# A helical minibinder against DNA distortion polypeptide 3

The target is DNA distortion polypeptide 3 from Gammaproteobacteria, and the sequence used here may be one domain of it.

Target sequence: MKYLVKEFINEKYSKAVNILKDNLKEHYHVFYGVRLSEILFPTSEYGTDAFFKEFELINSVILPLVIFDFIDRKPIMVIGFEEVPGIDSLIDSGMEVVFLDGLSDLLLVEKLMPLFD

The binder is a 78-residue minibinder with three helices.

Starting sequence: DLEEELKELLEEILEEYGDNPDVIFVLKLVRGYIYIAMKFEKKAASSGNKSDSEWEERFRDLYEEAAEYMEEVLEEFQ

This is the structural model for those sequences.
């Protein structure tokens, strides 16, 4: 046997996904473990040293929770319980980033309330 | 300090039962009460024209209803 299945998500983030799934409006969807390069792209000219450095930076980051708007098919918010590398790139792109201490904050933080039913 | 007590109770419920869809559904109703109380509290603070005792009584009543409902959830799902 060459490969083993690993535990992809811890208990806290698993519960967070379930809580968000049951509270989000129908057209919002939450994903866990999205690589930053899946949702951002460098604005530097392709093939330049600046482009490759910027791409390597965002390609090295895996995000915790990302809320997508399925009407626009774009991400709108990143949520985490710890500091996420690449946060400056997210803010620069106009992405909302929310840091929470506990699961109760998912239901109580003001920035999420407009996304809920 | 009822608001902090409610947050801690909500955290306890979610840590234990946060993957139970029946519990999450009931907590939507509780969130509604808490959200309304928070909105009134903020609005009263910004207006400056409301009696502190009247707003405090209204907020306390909403928070107490939320606490009672959450305690019923804990009793049902233990």
């Amino acid at each position: 046997m060459k490969y083993l299945v690993k535990e992809f998500i811890n208990e806290k983030y698993s519960k967070a996904v379930n809580i968000l799934k049951d509270n989000l409006k129908e057209h919002y969807h939450v994903f866990y473990g999205v690589r930053l390069s899946e949702i951002l792209f460098p604005t530097s000219e392709y093939g330049t040293d600046a482009f490759f450095k910027e791409f390597e930076l965002i390609n090295s980051v895996i995000l915790p929770l990302v809320i997508f708007d399925f009407i626009d098919r774009k991400p709108i918010m990143v949520i985490g319980f710890e500091e996420v590398p690449g946060i400056d790139s997210l803010i620069d792109s106009g992405m909302e980033v929310v840091f929470l201490d506990g699961l109760s904050d998912l239901l109580l933080v003001e920035k999420l309330m407009p996304l809920f039913d | 300090d009822l608001e902090e007590e409610l947050k801690e109770l909500l955290e306890e419920i979610l840590e234990e039962y946060g993957d139970n869809p029946d519990v999450i559904f009931v907590l939507k109703l509780v969130r509604g009460y808490i959200y309304i109380a928070m909105k009134f509290e903020k609005k009263a603070a910004s207006s400056g024209n409301k009696s502190d005792s009247e707003w405090e009584e209204r907020f306390r009543d909403l928070y107490e209803e939320a606490a009672e409902y959450m305690e019923e959830v804990l009793e049902e799902f233990q």

The site is mostly helical and joins two stretches of the target, roughly K15 to N23 and G102 to D117. It includes the nonpolar side chains of I19, L103, L107, L108, M113 and F116, along with polar and acidic ones. The binder meets it with helix 1, helix 2 and the loop between them.

All structures and binding effects described here are computed, and none has been measured. Each trial mutates the baseline, meaning the best design so far, and is compared with it.

## Contacts at target S104 and L108

Trial 1 changes E to D at position 11 in binder helix 1. The glutamate lies against target G102 and S104, and hydrogen-bonds to the backbone of L103 and S104 and to the S104 side chain. Per the model, binding moves downward. The variant has no reliable placement on the target and is dropped. Aspartate keeps the charge but is one carbon shorter, so it may not reach all the same partners.

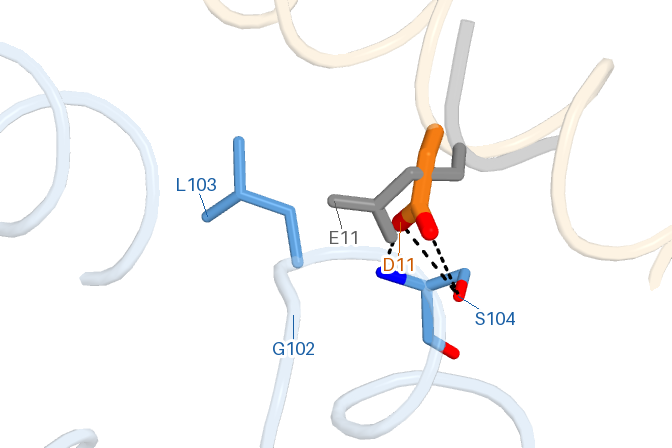
E to D at binder position 11 beside target G102, L103 and S104, with the old side chain gray, the new one orange and target residues blue. Throughout, dashed lines are the polar contacts of just the one model drawn; the description keeps to bonds found in a majority of the models.

Trial 2 changes I to A at position 34 in helix 2, where the isoleucine rests against target L108. This is probably a worse binder, and it is not kept. The model cannot settle on a bound arrangement. A likely reason is that alanine's methyl group covers too little of the leucine.

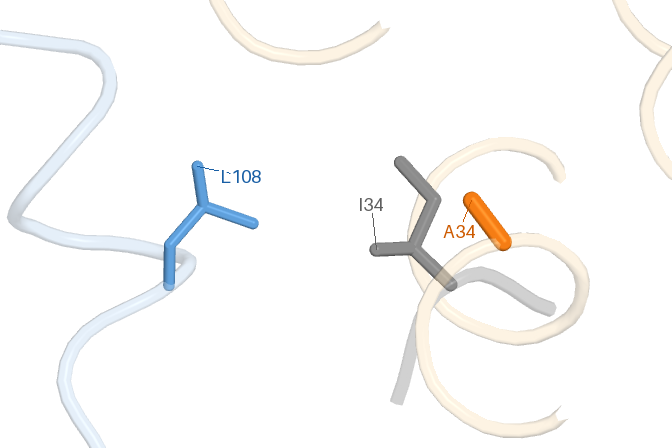
I to A at binder position 34, with target L108.

Trial 3 combines E to D at position 11 with F to L at position 77 in helix 3. The glutamate holds the target's G102 to S104 segment, while the phenylalanine has no consistent target contact. With both mutations, binding is likely to be poorer, so the baseline stays. The placement is again uncertain. The aspartate alone gives a predicted loss, so this says little about position 77.

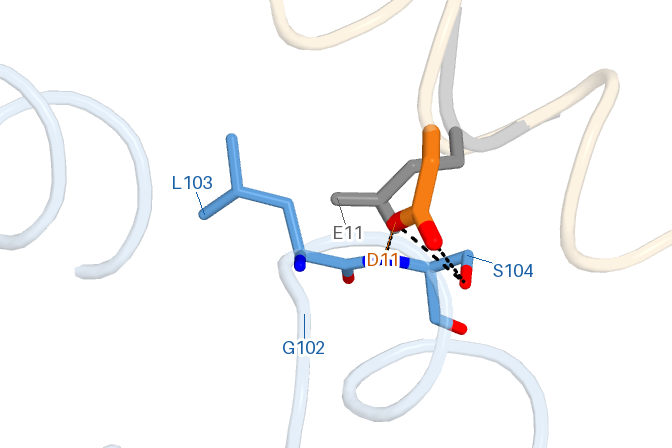
E to D at binder position 11, with target G102, L103 and S104.

## The face spanning target I19, N23 and F116

Trial 4 changes I to Q at position 24 in helix 2. The isoleucine touches target N18, I19 and D22. The variant is predicted to bind tighter and becomes the baseline. Glutamine keeps the contacts with I19 and D22, gives up N18 and hydrogen-bonds to target N23. Elsewhere, binder Y35 gains a hydrogen bond to the backbone of target L107, and binder R31 loses touch with that leucine. This patch is largely polar, which plausibly suits an amide better than a hydrocarbon.

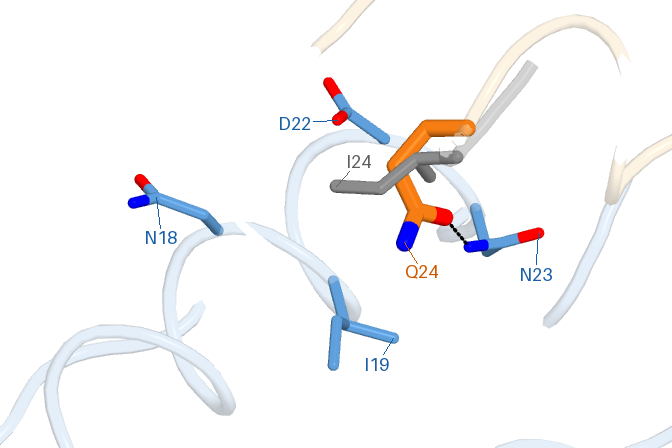
I to Q at binder position 24, with target N18, I19, D22 and N23.

Trial 5 changes L to R at position 14 in helix 1. The leucine sits among target I19, L103, S104 and L107. The arginine should make binding much weaker, and it is discarded. No dependable complex emerges, probably because a long, charged side chain fits badly among mostly nonpolar neighbors.

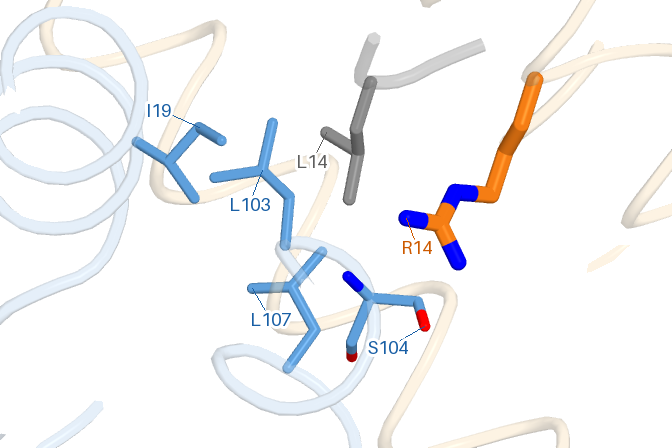
L to R at binder position 14, laid onto the earlier design's pose, with target I19, L103, S104 and L107.

Trial 6 changes Y to H at position 35 in helix 2. The tyrosine hydrogen-bonds to the backbone of target L107 and leans on M113. The expectation is that histidine weakens binding, so tyrosine stays. Histidine makes both of the same contacts, and binder R31 regains target L107, so the contacts do not explain the result. The smaller, more polar ring may cover this surface less well.

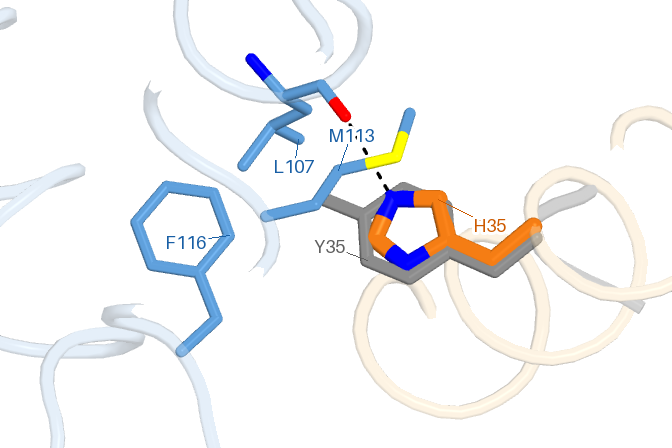
Y to H at binder position 35, with target L107, M113 and F116.

Trial 7 changes R to V at position 31 in helix 2. The arginine lies against target F116 and hydrogen-bonds to N23 and the backbone of D117. Modelled binding falls steeply, and the mutation is dropped. The binder has no well-defined position on the target. Valine is short and has no side-chain hydrogen-bond donors, so it presumably cannot bridge the two stretches of the site as arginine does.

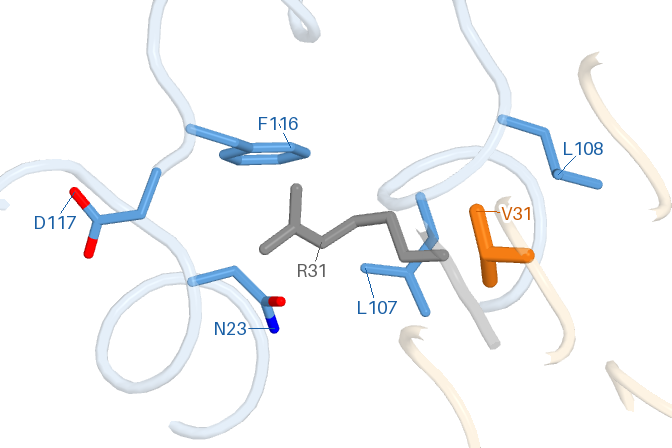
R to V at binder position 31, with target N23, L107, L108, F116 and D117.

Trial 8 changes K to R at position 7 and L to K at position 14, both in helix 1. Binder K7 forms a salt bridge with target D105 and touches L108, while binder L14 meets target I19, L103, S104 and L107. The pair probably makes a far worse binder and is not kept. Its bound geometry is unresolved. Charge at position 14 is the likelier cause, given trial 5, but the two mutations are not separated here.

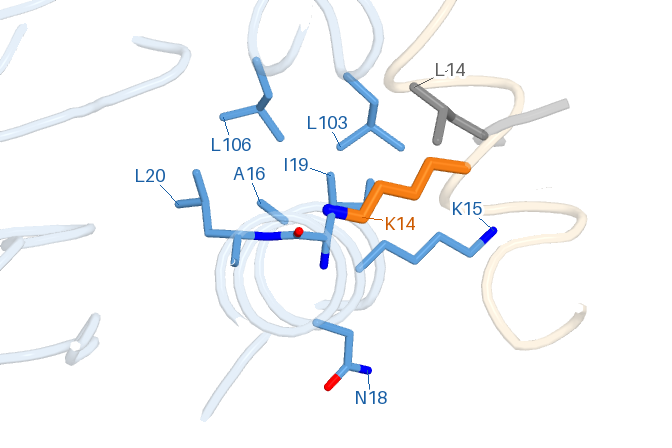
L to K at binder position 14, laid onto the earlier design's pose, with target K15, A16, N18, I19, L20, L103 and L106.

Trial 9 combines E to D at position 11 with E to K at position 41 in helix 2. Binder E11 touches target G102 to S104 and hydrogen-bonds to L103 and S104, whereas binder E41 makes no regular target contact. Binding is likely to be far poorer, and the baseline stands. The model finds no trustworthy placement. Shortening position 11 could account for this, leaving the effect of the charge reversal unknown.

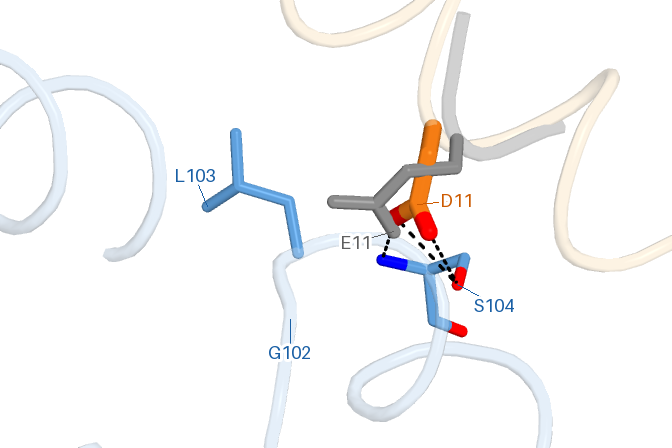
E to D at binder position 11, with target G102, L103 and S104.

## The binder's loop and helix 3

Trial 10 changes D to N at position 19 in the loop and D to A at position 61 in helix 3. Binder D19 touches target K15 and hydrogen-bonds to N18, while D61 has no lasting target contact. This variant is probably tighter than the baseline, and both mutations carry forward.

The asparagine keeps the aspartate's contacts, and the alanine gains none. Binder K28 now touches target D22 and binder R31 lies against target N23, while binder Q24 loses its hydrogen bond to N23. Removing negative charge may help near an acidic target surface, but neither mutation can be credited alone.

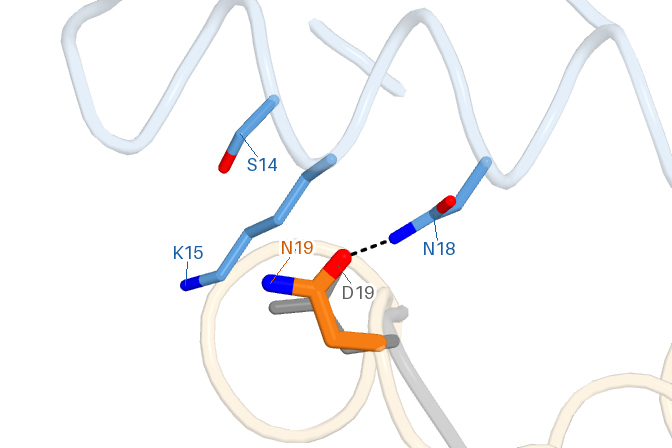
D to N at binder position 19, with target S14, K15 and N18.

Trial 11 changes A to I at position 67 in helix 3, where the alanine has no steady contact with the target. The isoleucine should make binding tighter, and it joins the baseline. It also stays clear of the target, so the interface offers no explanation. The larger side chain might improve packing within the binder and steady the helices that do make contact.

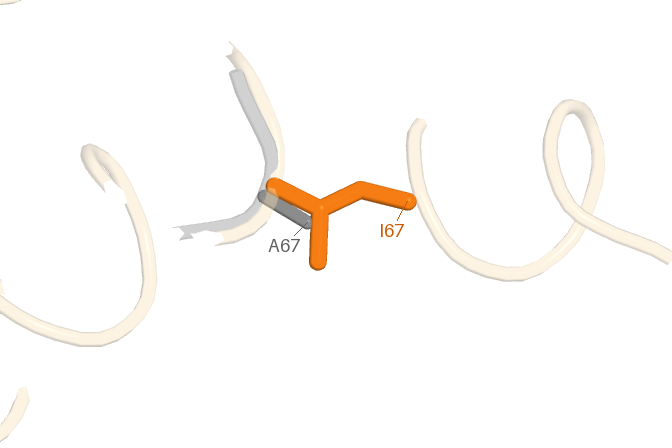
A to I at binder position 67, with no target residue close enough to be drawn.

## Helices 1 and 2 along the site

Trial 12 repeats I to A at position 34 on the updated baseline, where the isoleucine still rests against target L108. The prediction is that this greatly weakens binding, and isoleucine stays. Alanine only grazes L108. Binder Y35 loses both its hydrogen bond to the target L107 backbone and its contact with F116, although binder R31 picks up L107. The bulk at position 34 therefore seems to help seat the neighboring tyrosine as well.

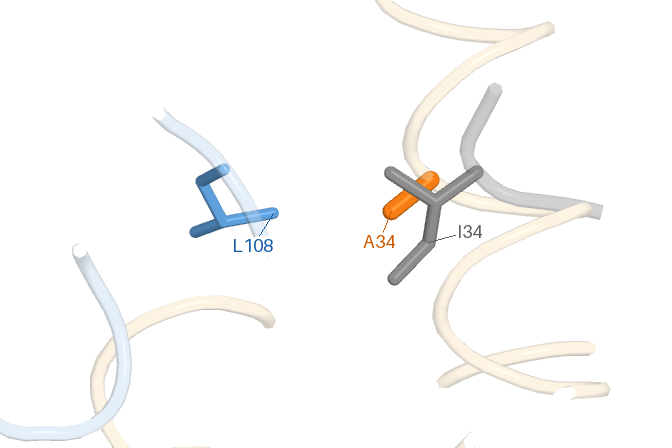
I to A at binder position 34, with target L108.

Trial 13 returns to E to D at position 11 alone. The glutamate still touches target G102 and S104 and hydrogen-bonds to L103 and S104. Computed binding drops sharply, so the glutamate is retained. Aspartate keeps its hold on the backbone and side chain of S104, but loses G102 and the hydrogen bond to the L103 backbone. This supports the inference that reach matters here and that charge alone is not enough.

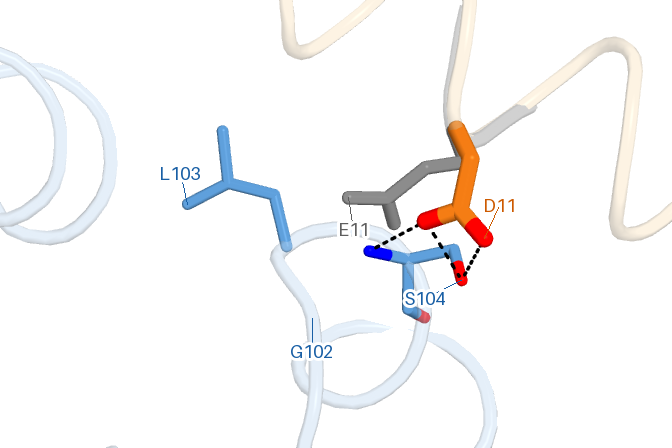
E to D at binder position 11, with target G102, L103 and S104.

Trial 14 changes Y to R at position 35. In this baseline the tyrosine lies against target L107, M113 and F116 and hydrogen-bonds to the L107 backbone. The result is probably a much worse binder, and it is dropped. Arginine gives up all of those contacts and hydrogen-bonds to the backbone of target D117 instead. Together with the histidine result, this suggests that the patch favors a large, mostly nonpolar ring.

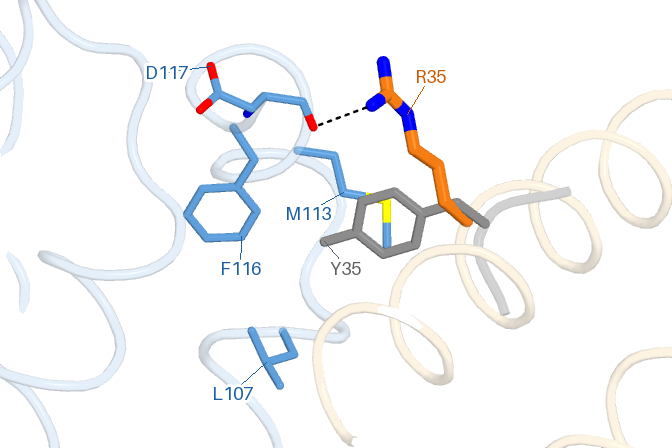
Y to R at binder position 35, with target L107, M113, F116 and D117.

Trial 15 changes Y to F at position 33 in helix 2, where the tyrosine has no consistent target contact. Binding is likely to be comparable, and the baseline is unchanged. Phenylalanine does not engage the target either, so the lost hydroxyl appears to matter little.

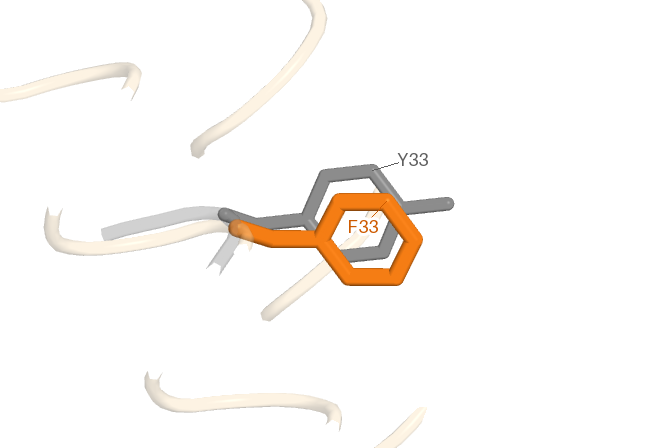
Y to F at binder position 33, with no target residue close enough to be drawn.

Trial 16 changes Q to N at position 24, where the glutamine now touches only target D22. The variant is predicted to be tighter than the baseline and is kept. Asparagine just brushes target N18, I19 and D22, while binder N19 gains a hydrogen bond to the backbone of target K15. The shorter amide may let the nearby loop settle closer. Both predicted gains at this position fit a preference for polarity over extensive contact.

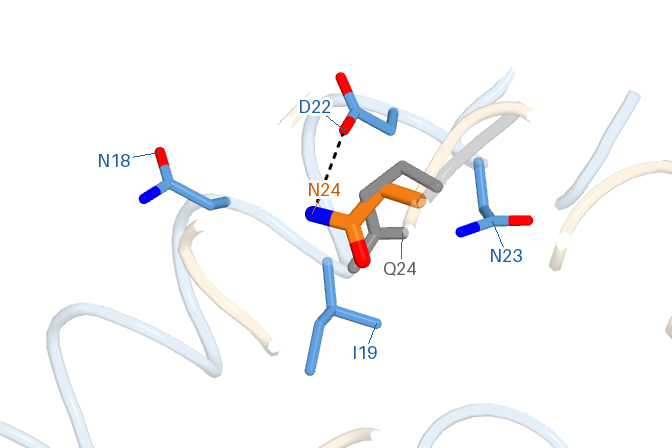
Q to N at binder position 24, with target N18, I19, D22 and N23.

## The whole interface

The best design is the one from trial 16. Relative to the start, it carries D to N at position 19, I to N at position 24, D to A at position 61 and A to I at position 67. It is predicted to bind far better, and its interface is modelled with confidence.

Final sequence: DLEEELKELLEEILEEYGNNPDVNFVLKLVRGYIYIAMKFEKKAASSGNKSDSEWEERFRALYEEAIEYMEEVLEEFQ

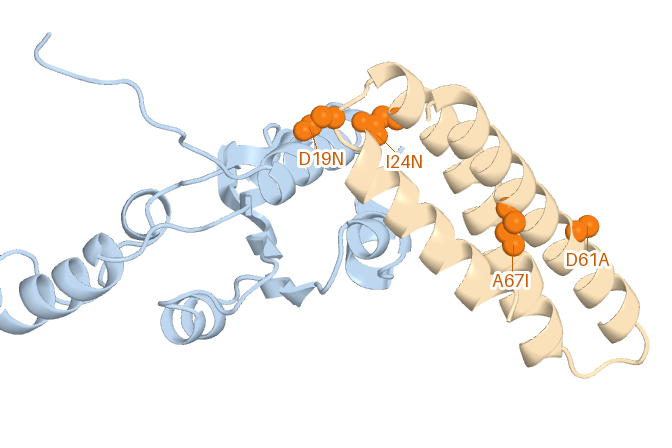
The final complex, with the target pale blue, the binder pale orange and the side chains that differ from the start as orange spheres.

On binder helix 1, the predictions favor a full-length glutamate at position 11 to reach the backbone of target L103 and S104, and a nonpolar leucine at position 14 against target I19 and L103. On helix 2, they favor arginine at position 31 to link target N23 with F116 and D117, with which it forms a salt bridge in the final model. They also favor tyrosine at position 35 against target L107, M113 and F116. Isoleucine is preferred beside it at position 34, although its contact with target L108 is not a steady one in the final model.

At the polar edge, the predictions favor a small amide at binder position 24. Binder N19 hydrogen-bonds to target S14, K15 and N18, though it is only tested together with A61. Away from the target, isoleucine is favored over alanine at binder position 67. Salt bridges from binder K7 to target D105 and from binder K42 to target E110 persist, as do the nonpolar contacts of binder L10 and M38, but none is tested in isolation.

The changes the predictions argue against are shortening binder position 11, putting positive charge at 14, trimming 31 or 34, and replacing the tyrosine at 35 with histidine or arginine.